The starting design is a 79-residue helical minibinder, modelled against a 2OG-Fe(II) oxygenase superfamily domain protein from Caudoviricetes. Its second helix lies across the target, supported by the third and fourth.

Target sequence: MDFILEAKIKDVSVCDRLIDFFQNSDFSINRRNPGETTTGVTDAKKSTDLTIYPFEKHLAPPVEEYLEHLFDVGKKYIDKYPTCNVYSPWGVAESVNIQWYKPGEGFYKWHTERCNAMHPHNNRHLVWMTYLNDIEEGGGTDFMHQNYTVKPKKGKTVIWPSDWTYTHKGQVAPNEDKYIITGWFSYLDETERVGSGGN

Starting binder: SVVEELLAALENSDDEDEELNKLLAYALISIYSNLRFMRDQEWGKEKYEAIVAAADRLKAAGRKSAYVQEFVKYVEERR

Co-folded model of the target and the binder:
């Protein structure tokens, strides 16, 4: 048993709108940059990234549409693993990221998402990702301790725990472009927890 | 609560204070988006309903700020 959920989003055509938004929108053209790791732009990752912060997601309509589908998959994760949702509130508190990997590019290092004590990393609960296009060779996601590879498929969403036990890396797609949208479900801090009982 | 404080601030703001209205409206849009995901949970239900009620009050008040109107529209389209 592993805590990796794979599920197809309801409307796969949103993947095409996300790619088009990434390629052609003024929002993206003015903002996409070489991809970063926790320590900045390094040889460990080569990609082109568009970052959409939560306070601006309504300015990126395909991203808002996608988040509805993501939330539907998030409910399936809760239905399968209910104890993930019994402690503190969580949701999308960090950036949503659309990532483009040209043929041969990748995230070459094993990593995990809750990797240090600093905010926002320390609040990460679950990781989510959706493959935005089909890939024939490579392009999946390797999980070290599960000895498992998620194969890419357009509209496939993957949700997994954020800690070191789910150490992972992306497989290179040697001959194709790879587009993903990815981010975190994070425990919400005081401003995001919406009124705990007062003293 | 923080949500109640943000709602009160937006309801009492001047329509001409564009930076304040943008900050408050966009913060509330982000909070509302998460609450929509979690609205079936006890901790979120009351705050979800408070945001919907505040959007209705803001609309009835005829607020002229484009950012206030953007918040109201966001809630109406997704409630």
């Amino acid at each position: 048993m592993d805590f990796i959920l794979e599920a197809k989003i309801k409307d796969v055509s949103v993947c095409d709108r996300l790619i088009d938004f990434f390629q052609n929108s003024d929002f993206s053209i003015n903002r996409r940059n070489p991809g970063e790791t926790t320590t900045g732009v390094t040889d460990a990752k080569k990609s082109t990234d568009l970052t959409i912060y939560p306070f601006e997601k309504h300015l990126a309509p395909p991203v808002e549409e996608y988040l509805e589908h993501l939330f539907d998959v998030g409910k399936k994760y809760i239905d399968k693993y209910p104890t993930c949702n019994v402690y503190s509130p969580w949701g999308v508190a960090e950036s949503v990221n659309i990532q483009w990997y040209k043929p041969g590019e990748g995230f070459y290092k094993w990593h995990t998402e809750r990797c240090n004590a600093m905010h926002p990393h320390n609040n990460r609960h679950l990781v989510w990702m959706t493959y935005l296009n089909d890939i024939e060779e490579g392009g999946g996601t390797d999980f070290m301790h599960q000895n498992y590879t998620v194969k890419p498929k357009k509209g496939k969403t993957v949700i997994w725990p954020s800690d070191w036990t789910y150490t992972h890396k992306g497989q290179v797609a040697p001959n194709e472009d790879k587009y993903i949208i990815t981010g975190w479900f994070s425990y919400l801090d005081e401003t995001e927890r919406v009124g705990s009982g007062g003293n | 609560s923080v949500v109640e404080e943000l709602l009160a601030a937006l309801e009492n703001s001047d329509d001409e204070d564009e930076e304040l209205n943008k900050l408050l409206a966009y913060a509330l849009i982000s909070i509302y988006s998460n609450l929509r995901f979690m609205r079936d949970q006890e901790w979120g239900k009351e705050k979800y309903e408070a945001i919907v009620a505040a959007a209705d009050r803001l609309k009835a008040a005829g607020r002229k700020s484009a950012y206030v109107q953007e918040f109201v529209k966001y809630v109406e389209e997704r409630r």

At one end, binder Y26, I29, E70 and Y74 surround target H58. In the middle, binder N34 hydrogen-bonds to the backbone of target V92, and further along F37 and M38 rest against target W90. Binder R36 and R78 form salt bridges with target E68 and E64, respectively.

All structures and effects here are a model's predictions, plausible but untested by experiment. Each candidate is compared with the parent sequence, the best design so far. Residues belong to the binder unless assigned to the target.

Problem: What follows from F to W at position 37 and M to W at position 38?

Solution: Predicted binding is improved. On the second helix, W37 keeps target F71 and G74 and trades W90 for K75 and I78. W38 stays on target W90, adds a hydrogen bond to its backbone and reaches target N85. Broad indole rings probably cover this largely nonpolar patch better, though neither can be credited alone. Both are carried forward.

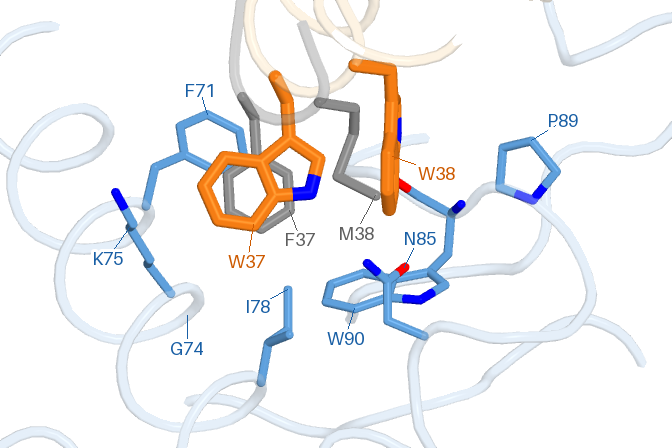
Positions 37 and 38 change to W near target F71, I78 and W90, with old side chains gray, new ones orange and target residues blue. Here and below, any dashes link polar atoms that lie close in one sampled model; the description keeps to bonds found in a majority of the models.

Problem: What about W to F at position 37 with W to L at position 38?

Solution: This candidate is expected to be a weaker binder and is dropped. The model cannot place it reliably, consistent with the tryptophan pair anchoring the helix around target F71 and W90.

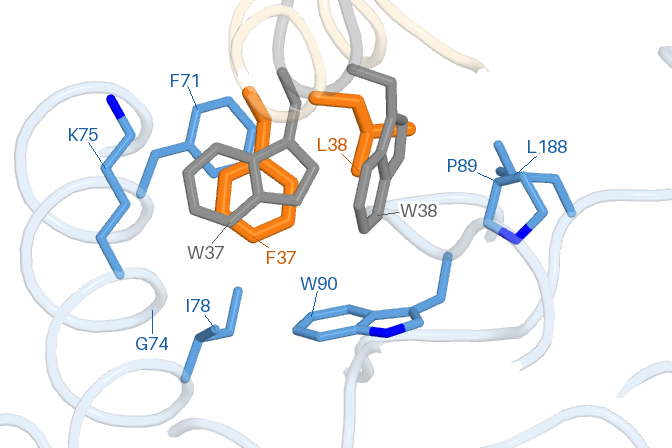
The replacements to F37 and L38, near target F71, I78 and W90.

Problem: Does E to A at position 46 matter?

Solution: Predicted binding is essentially unchanged. Neither side chain makes a lasting target contact from this third-helix site, which likely explains the indifference. The parent sequence keeps E46.

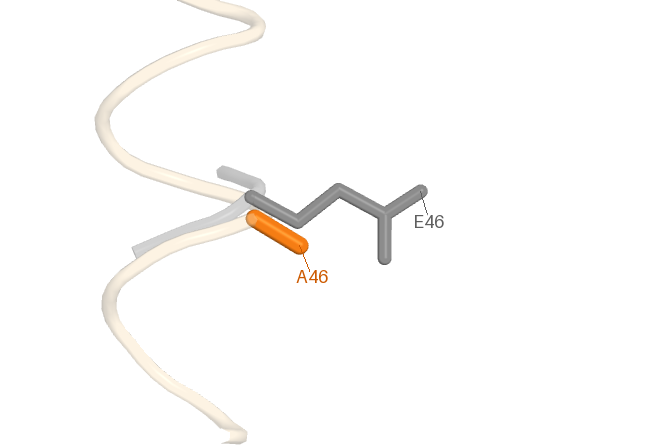
E to A at position 46, with no target residue close enough to show.

Problem: How do Y to M at position 26 and R to L at position 78 fare?

Solution: They are predicted to be strongly deleterious and are discarded. No dependable pose emerges. In the parent sequence, Y26 lies against target F55, H58 and L59, while R78 pairs with target E64. Losing the ring, the charge or both could be responsible.

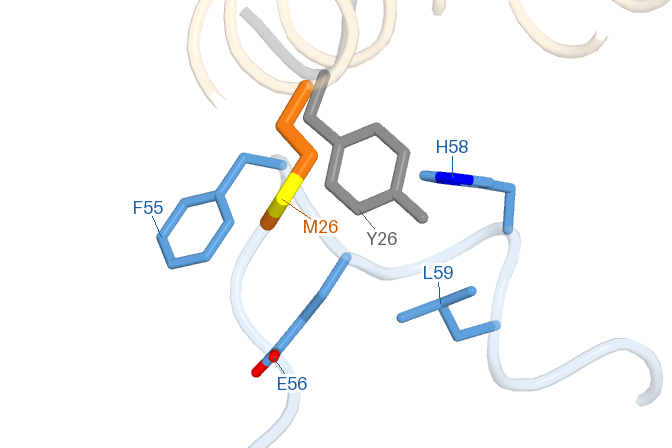
Y to M at position 26, overlaid on the earlier pose near target F55, H58 and L59.

Problem: What does L to F at position 35 do?

Solution: Predicted binding is greatly improved, and F35 is kept. L35 has no steady contact, and F35 only grazes target E190, which hardly explains the gain. However, the binder shifts, and W37 gains packing against target K57 and L67 and a hydrogen bond to target E68. The benefit may therefore come from reseating the helix.

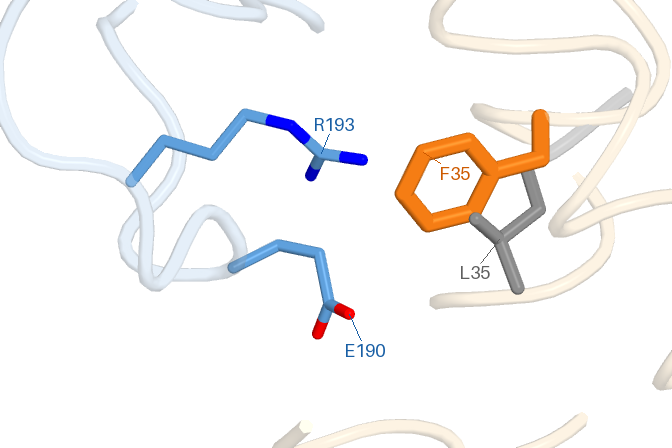
L to F at position 35, near target E190 and R193.

Problem: What comes of V to K at position 2, V to T at position 3 and S to A at position 30?

Solution: The combination is predicted to be beneficial and becomes the parent sequence. On the first helix, K2 rests against target D189, which V2 only brushes. T3 retains a backbone hydrogen bond to target E190 and also bonds through its side chain. A30, like serine, meets target P54, and D40 gains packing with target K75. Polar residues plausibly suit the target's acidic loop better than valines, but the replacements are not tested separately.

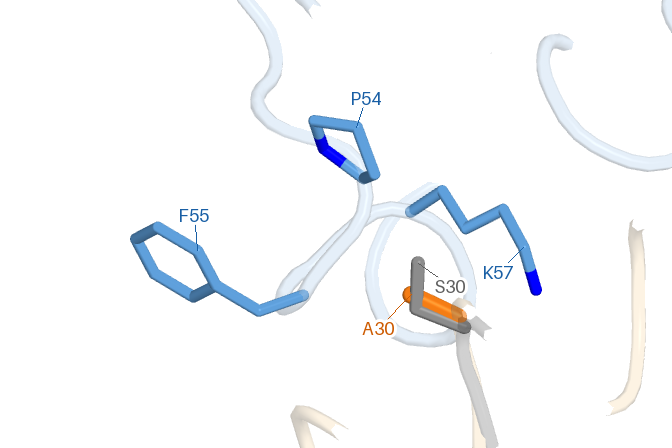
S to A at position 30, near target P54, F55 and K57.

Problem: How does the interface respond to N to D at position 34?

Solution: Predicted binding is sharply reduced, so N34 stays. D34 keeps target G91 and a hydrogen bond to the V92 backbone, but no longer packs against target V92 or L188. Binder K47 also loses its salt bridge to target E190. The shapes are similar, suggesting that a negative charge is costly in this snug site.

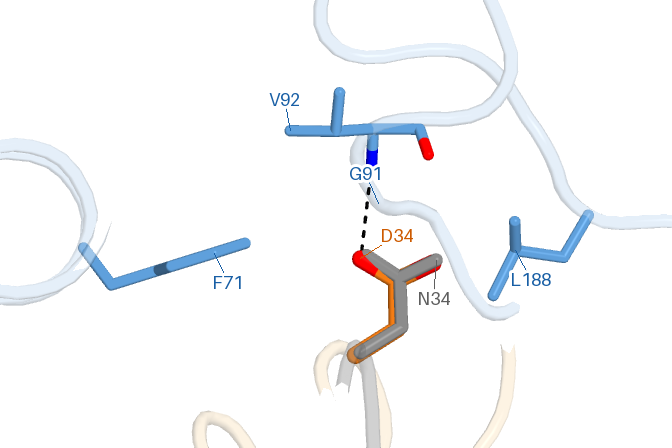
N to D at position 34, near target G91, V92 and L188.

Problem: And N to I at position 34?

Solution: This is predicted to be highly damaging and is set aside. Isoleucine retains only target L188 and cannot supply the side-chain hydrogen bond, while W38 loses target G74 and K75. Together, these two candidates suggest a need for a side chain both polar and neutral.

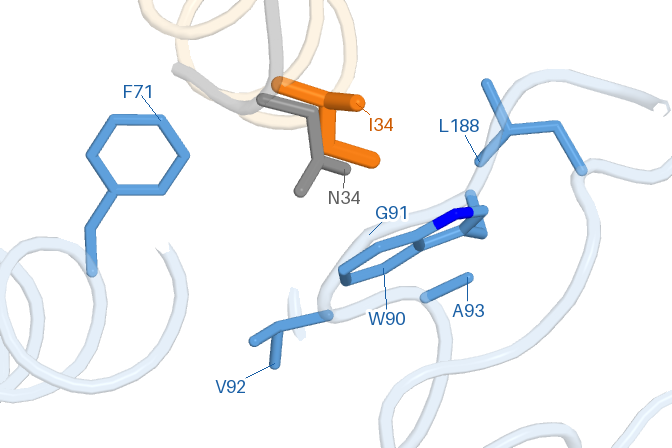
N to I at position 34, near target G91, V92 and L188.

Problem: What happens with A to W at position 30, W to F at position 38 and Q to K at position 69?

Solution: A much weaker binder is expected, and the parent sequence stands. W30 reaches beyond target P54 to K57 and V92, but Y26 loses target F55. F38 gives up target G74, K75 and the hydrogen bond to W90, having no ring NH to donate. Position 69 has no steady contact either way. Crowding at 30 and poorer anchoring at 38 may both contribute.

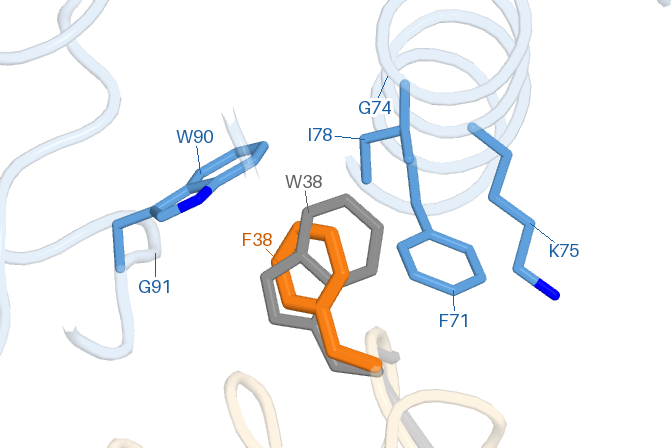
W to F at position 38, near target F71, I78 and W90.

Problem: What does A to R at position 30 do alone?

Solution: Predicted binding is greatly reduced, and alanine stays. Arginine still meets target P54, but Y26 and I29 lose target H58, and F35 loses target L188. A long side chain here probably wedges the helix away.

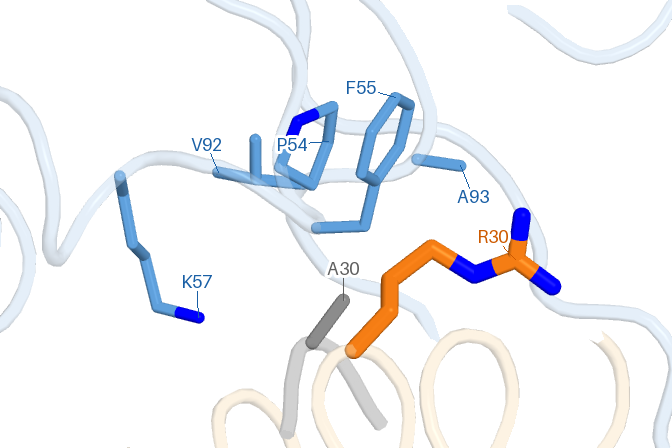
A to R at position 30, near target P54, K57 and V92.

Problem: What of I to M at position 29, D to N at position 40 and Q to V at position 41?

Solution: The set is predicted to be deleterious and is not kept. M29 preserves contact with target H58, but the binder's loop loses D40's salt bridge to target K75 and Q41's hydrogen bond to target N85. These polar losses are a likely, though unisolated, cause.

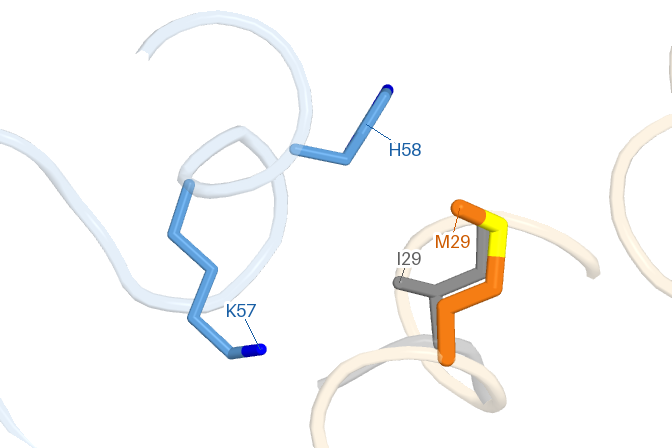
I to M at position 29, near target K57 and H58.

Problem: How do Y to F at position 26, A to F at position 30 and Y to L at position 74 combine?

Solution: Predicted binding is severely reduced, and none is retained. Position 26 lets go of target F55 and H58. Position 74 loses target H58 and its hydrogen bonds to target K57 and E64. F30 adds target V92 and A93, yet I29 comes off target H58. Missing hydroxyls and bulk at 30 could each play a part.

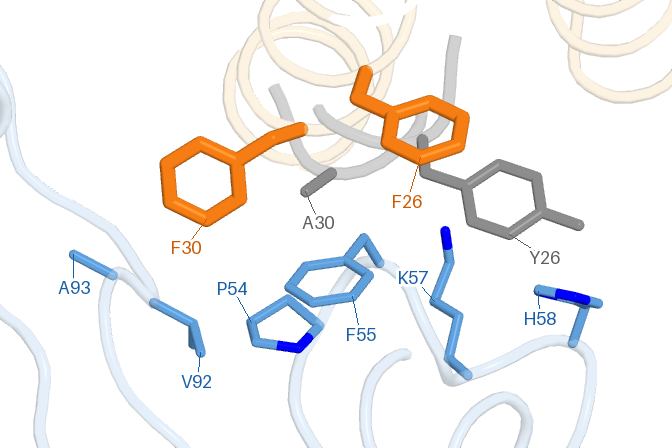
The replacements to F26 and F30, near target P54, F55, H58 and V92.

Problem: What is the effect of T to K at position 3?

Solution: It is predicted to be very damaging, so T3 remains. The binder finds no trustworthy placement. Although lysine complements the charge of target E190, it may be unable to reproduce threonine's close hydrogen bonding.

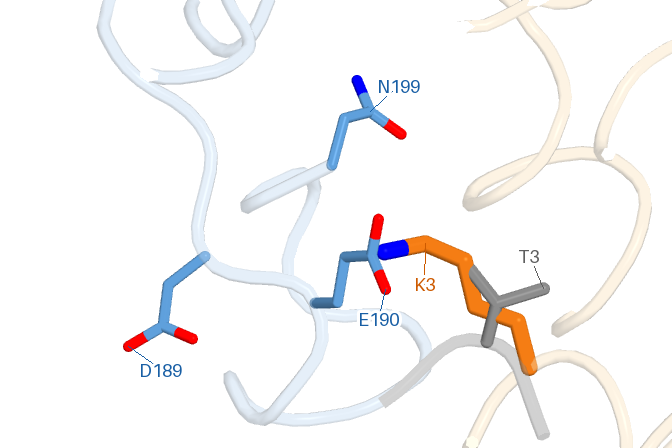
T to K at position 3, near target D189 and E190.

Problem: What if the fourth helix takes E to Y at position 70, Y to N at position 74 and R to I at position 78?

Solution: This candidate is expected to be a far weaker binder and is dropped. Its position on the target is uncertain. The original residues hydrogen-bond to target H58, K57 and E64 and pair with the charge of E64, so this polar network probably helps fix the binder's orientation.

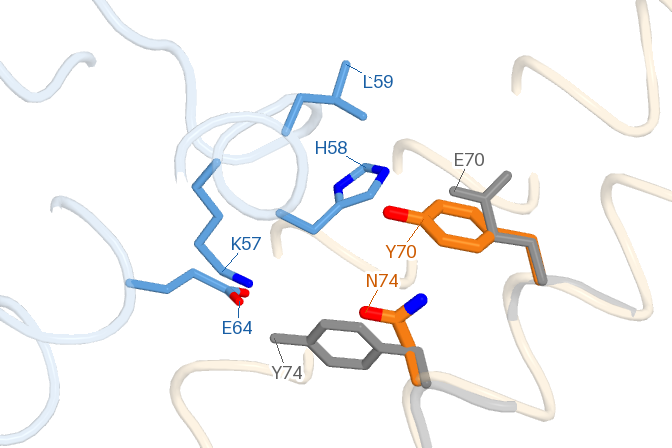
The replacements to Y70 and N74, overlaid on the earlier pose near target K57, H58 and E64.

Problem: Where do R to E at position 36, D to P at position 40 and R to K at position 78 lead?

Solution: They are predicted to be strongly deleterious and are rejected. The original residues form salt bridges with target E68, K75 and E64, respectively. With no reliable new pose, causes are conjecture: E36 would face a like charge, and proline removes a charge while constraining the loop.

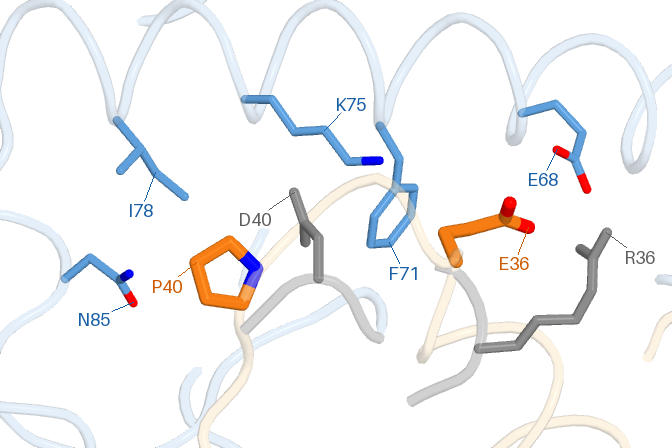
The replacements to E36 and P40, overlaid on the earlier pose near target E68 and K75.

Problem: What results from I to V at position 29 and A to M at position 30?

Solution: Predicted binding is much reduced, and the parent sequence holds. V29 leaves target H58 and merely skims K57. M30 keeps target P54, but Y26 also loses target H58. Again, a larger residue at 30 appears to unseat its neighbours, although valine may contribute.

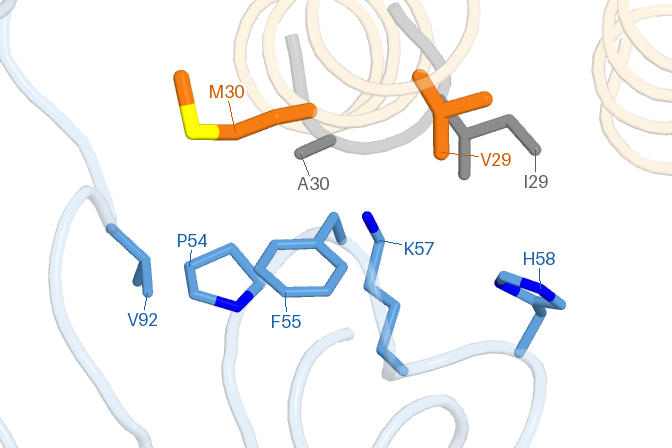
The replacements to V29 and M30, near target P54, K57 and H58.

Problem: What about I to V at position 29 with F to W at position 35?

Solution: A weaker binder is expected, so neither is adopted. Here V29 keeps target H58, and W35 adds target P89 to L188 and E190. Elsewhere, K2, W37 and D40 lose packing with target D189, E68 and K75, respectively. The bigger ring may gain local contact at the expense of overall fit.

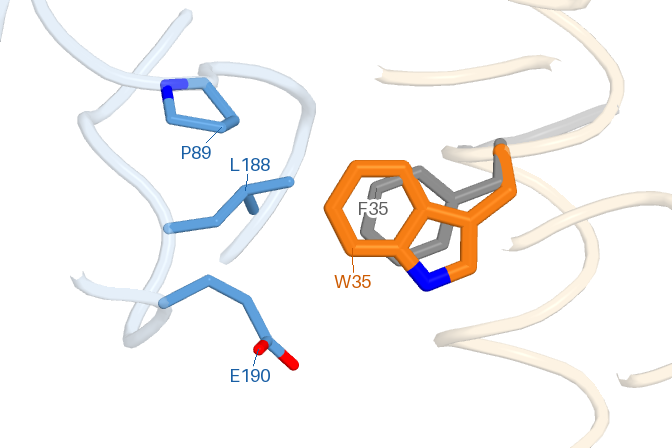
F to W at position 35, near target P89, L188 and E190.

Problem: What does S to P at position 1 do?

Solution: It is predicted to be neutral, and serine stays. Both residues only brush target E190, with proline also grazing target T191. Binder E4 comes near the like charges of target E190 and E192 without evident net cost.

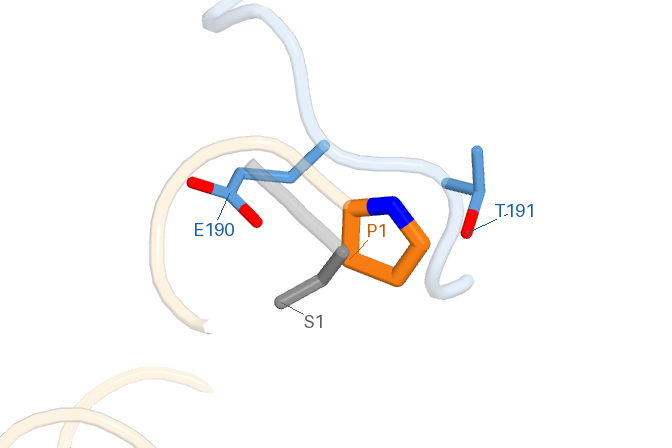
S to P at position 1, near target E190 and T191.

The best design overall carries K2, T3, A30, F35, W37 and W38, and its predicted binding is greatly improved over the start, with a confidently modelled interface.

Final binder: SKTEELLAALENSDDEDEELNKLLAYALIAIYSNFRWWRDQEWGKEKYEAIVAAADRLKAAGRKSAYVQEFVKYVEERR

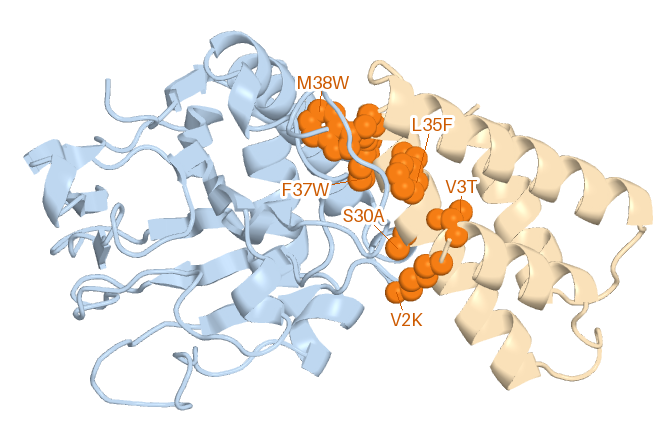
The final complex, with the target pale blue, the binder pale orange and side chains changed from the start as orange spheres.

The predictions favor a central helix with tryptophans at 37 and 38 covering the patch around target F71 and W90, phenylalanine at 35, a neutral asparagine at 34 against the target backbone, and a small residue at 30. They also favor keeping Y26, I29, E70 and Y74 around target H58, threonine at 3 beside target E190, and the complementary charges of R36, D40, K47 and R78. Positions 1 and 46 tolerate the replacements tried. The predictions argue against bulk at 30, acidic or nonpolar residues at 34, lysine at 3, and stripping the polar contacts that surround the aromatic core.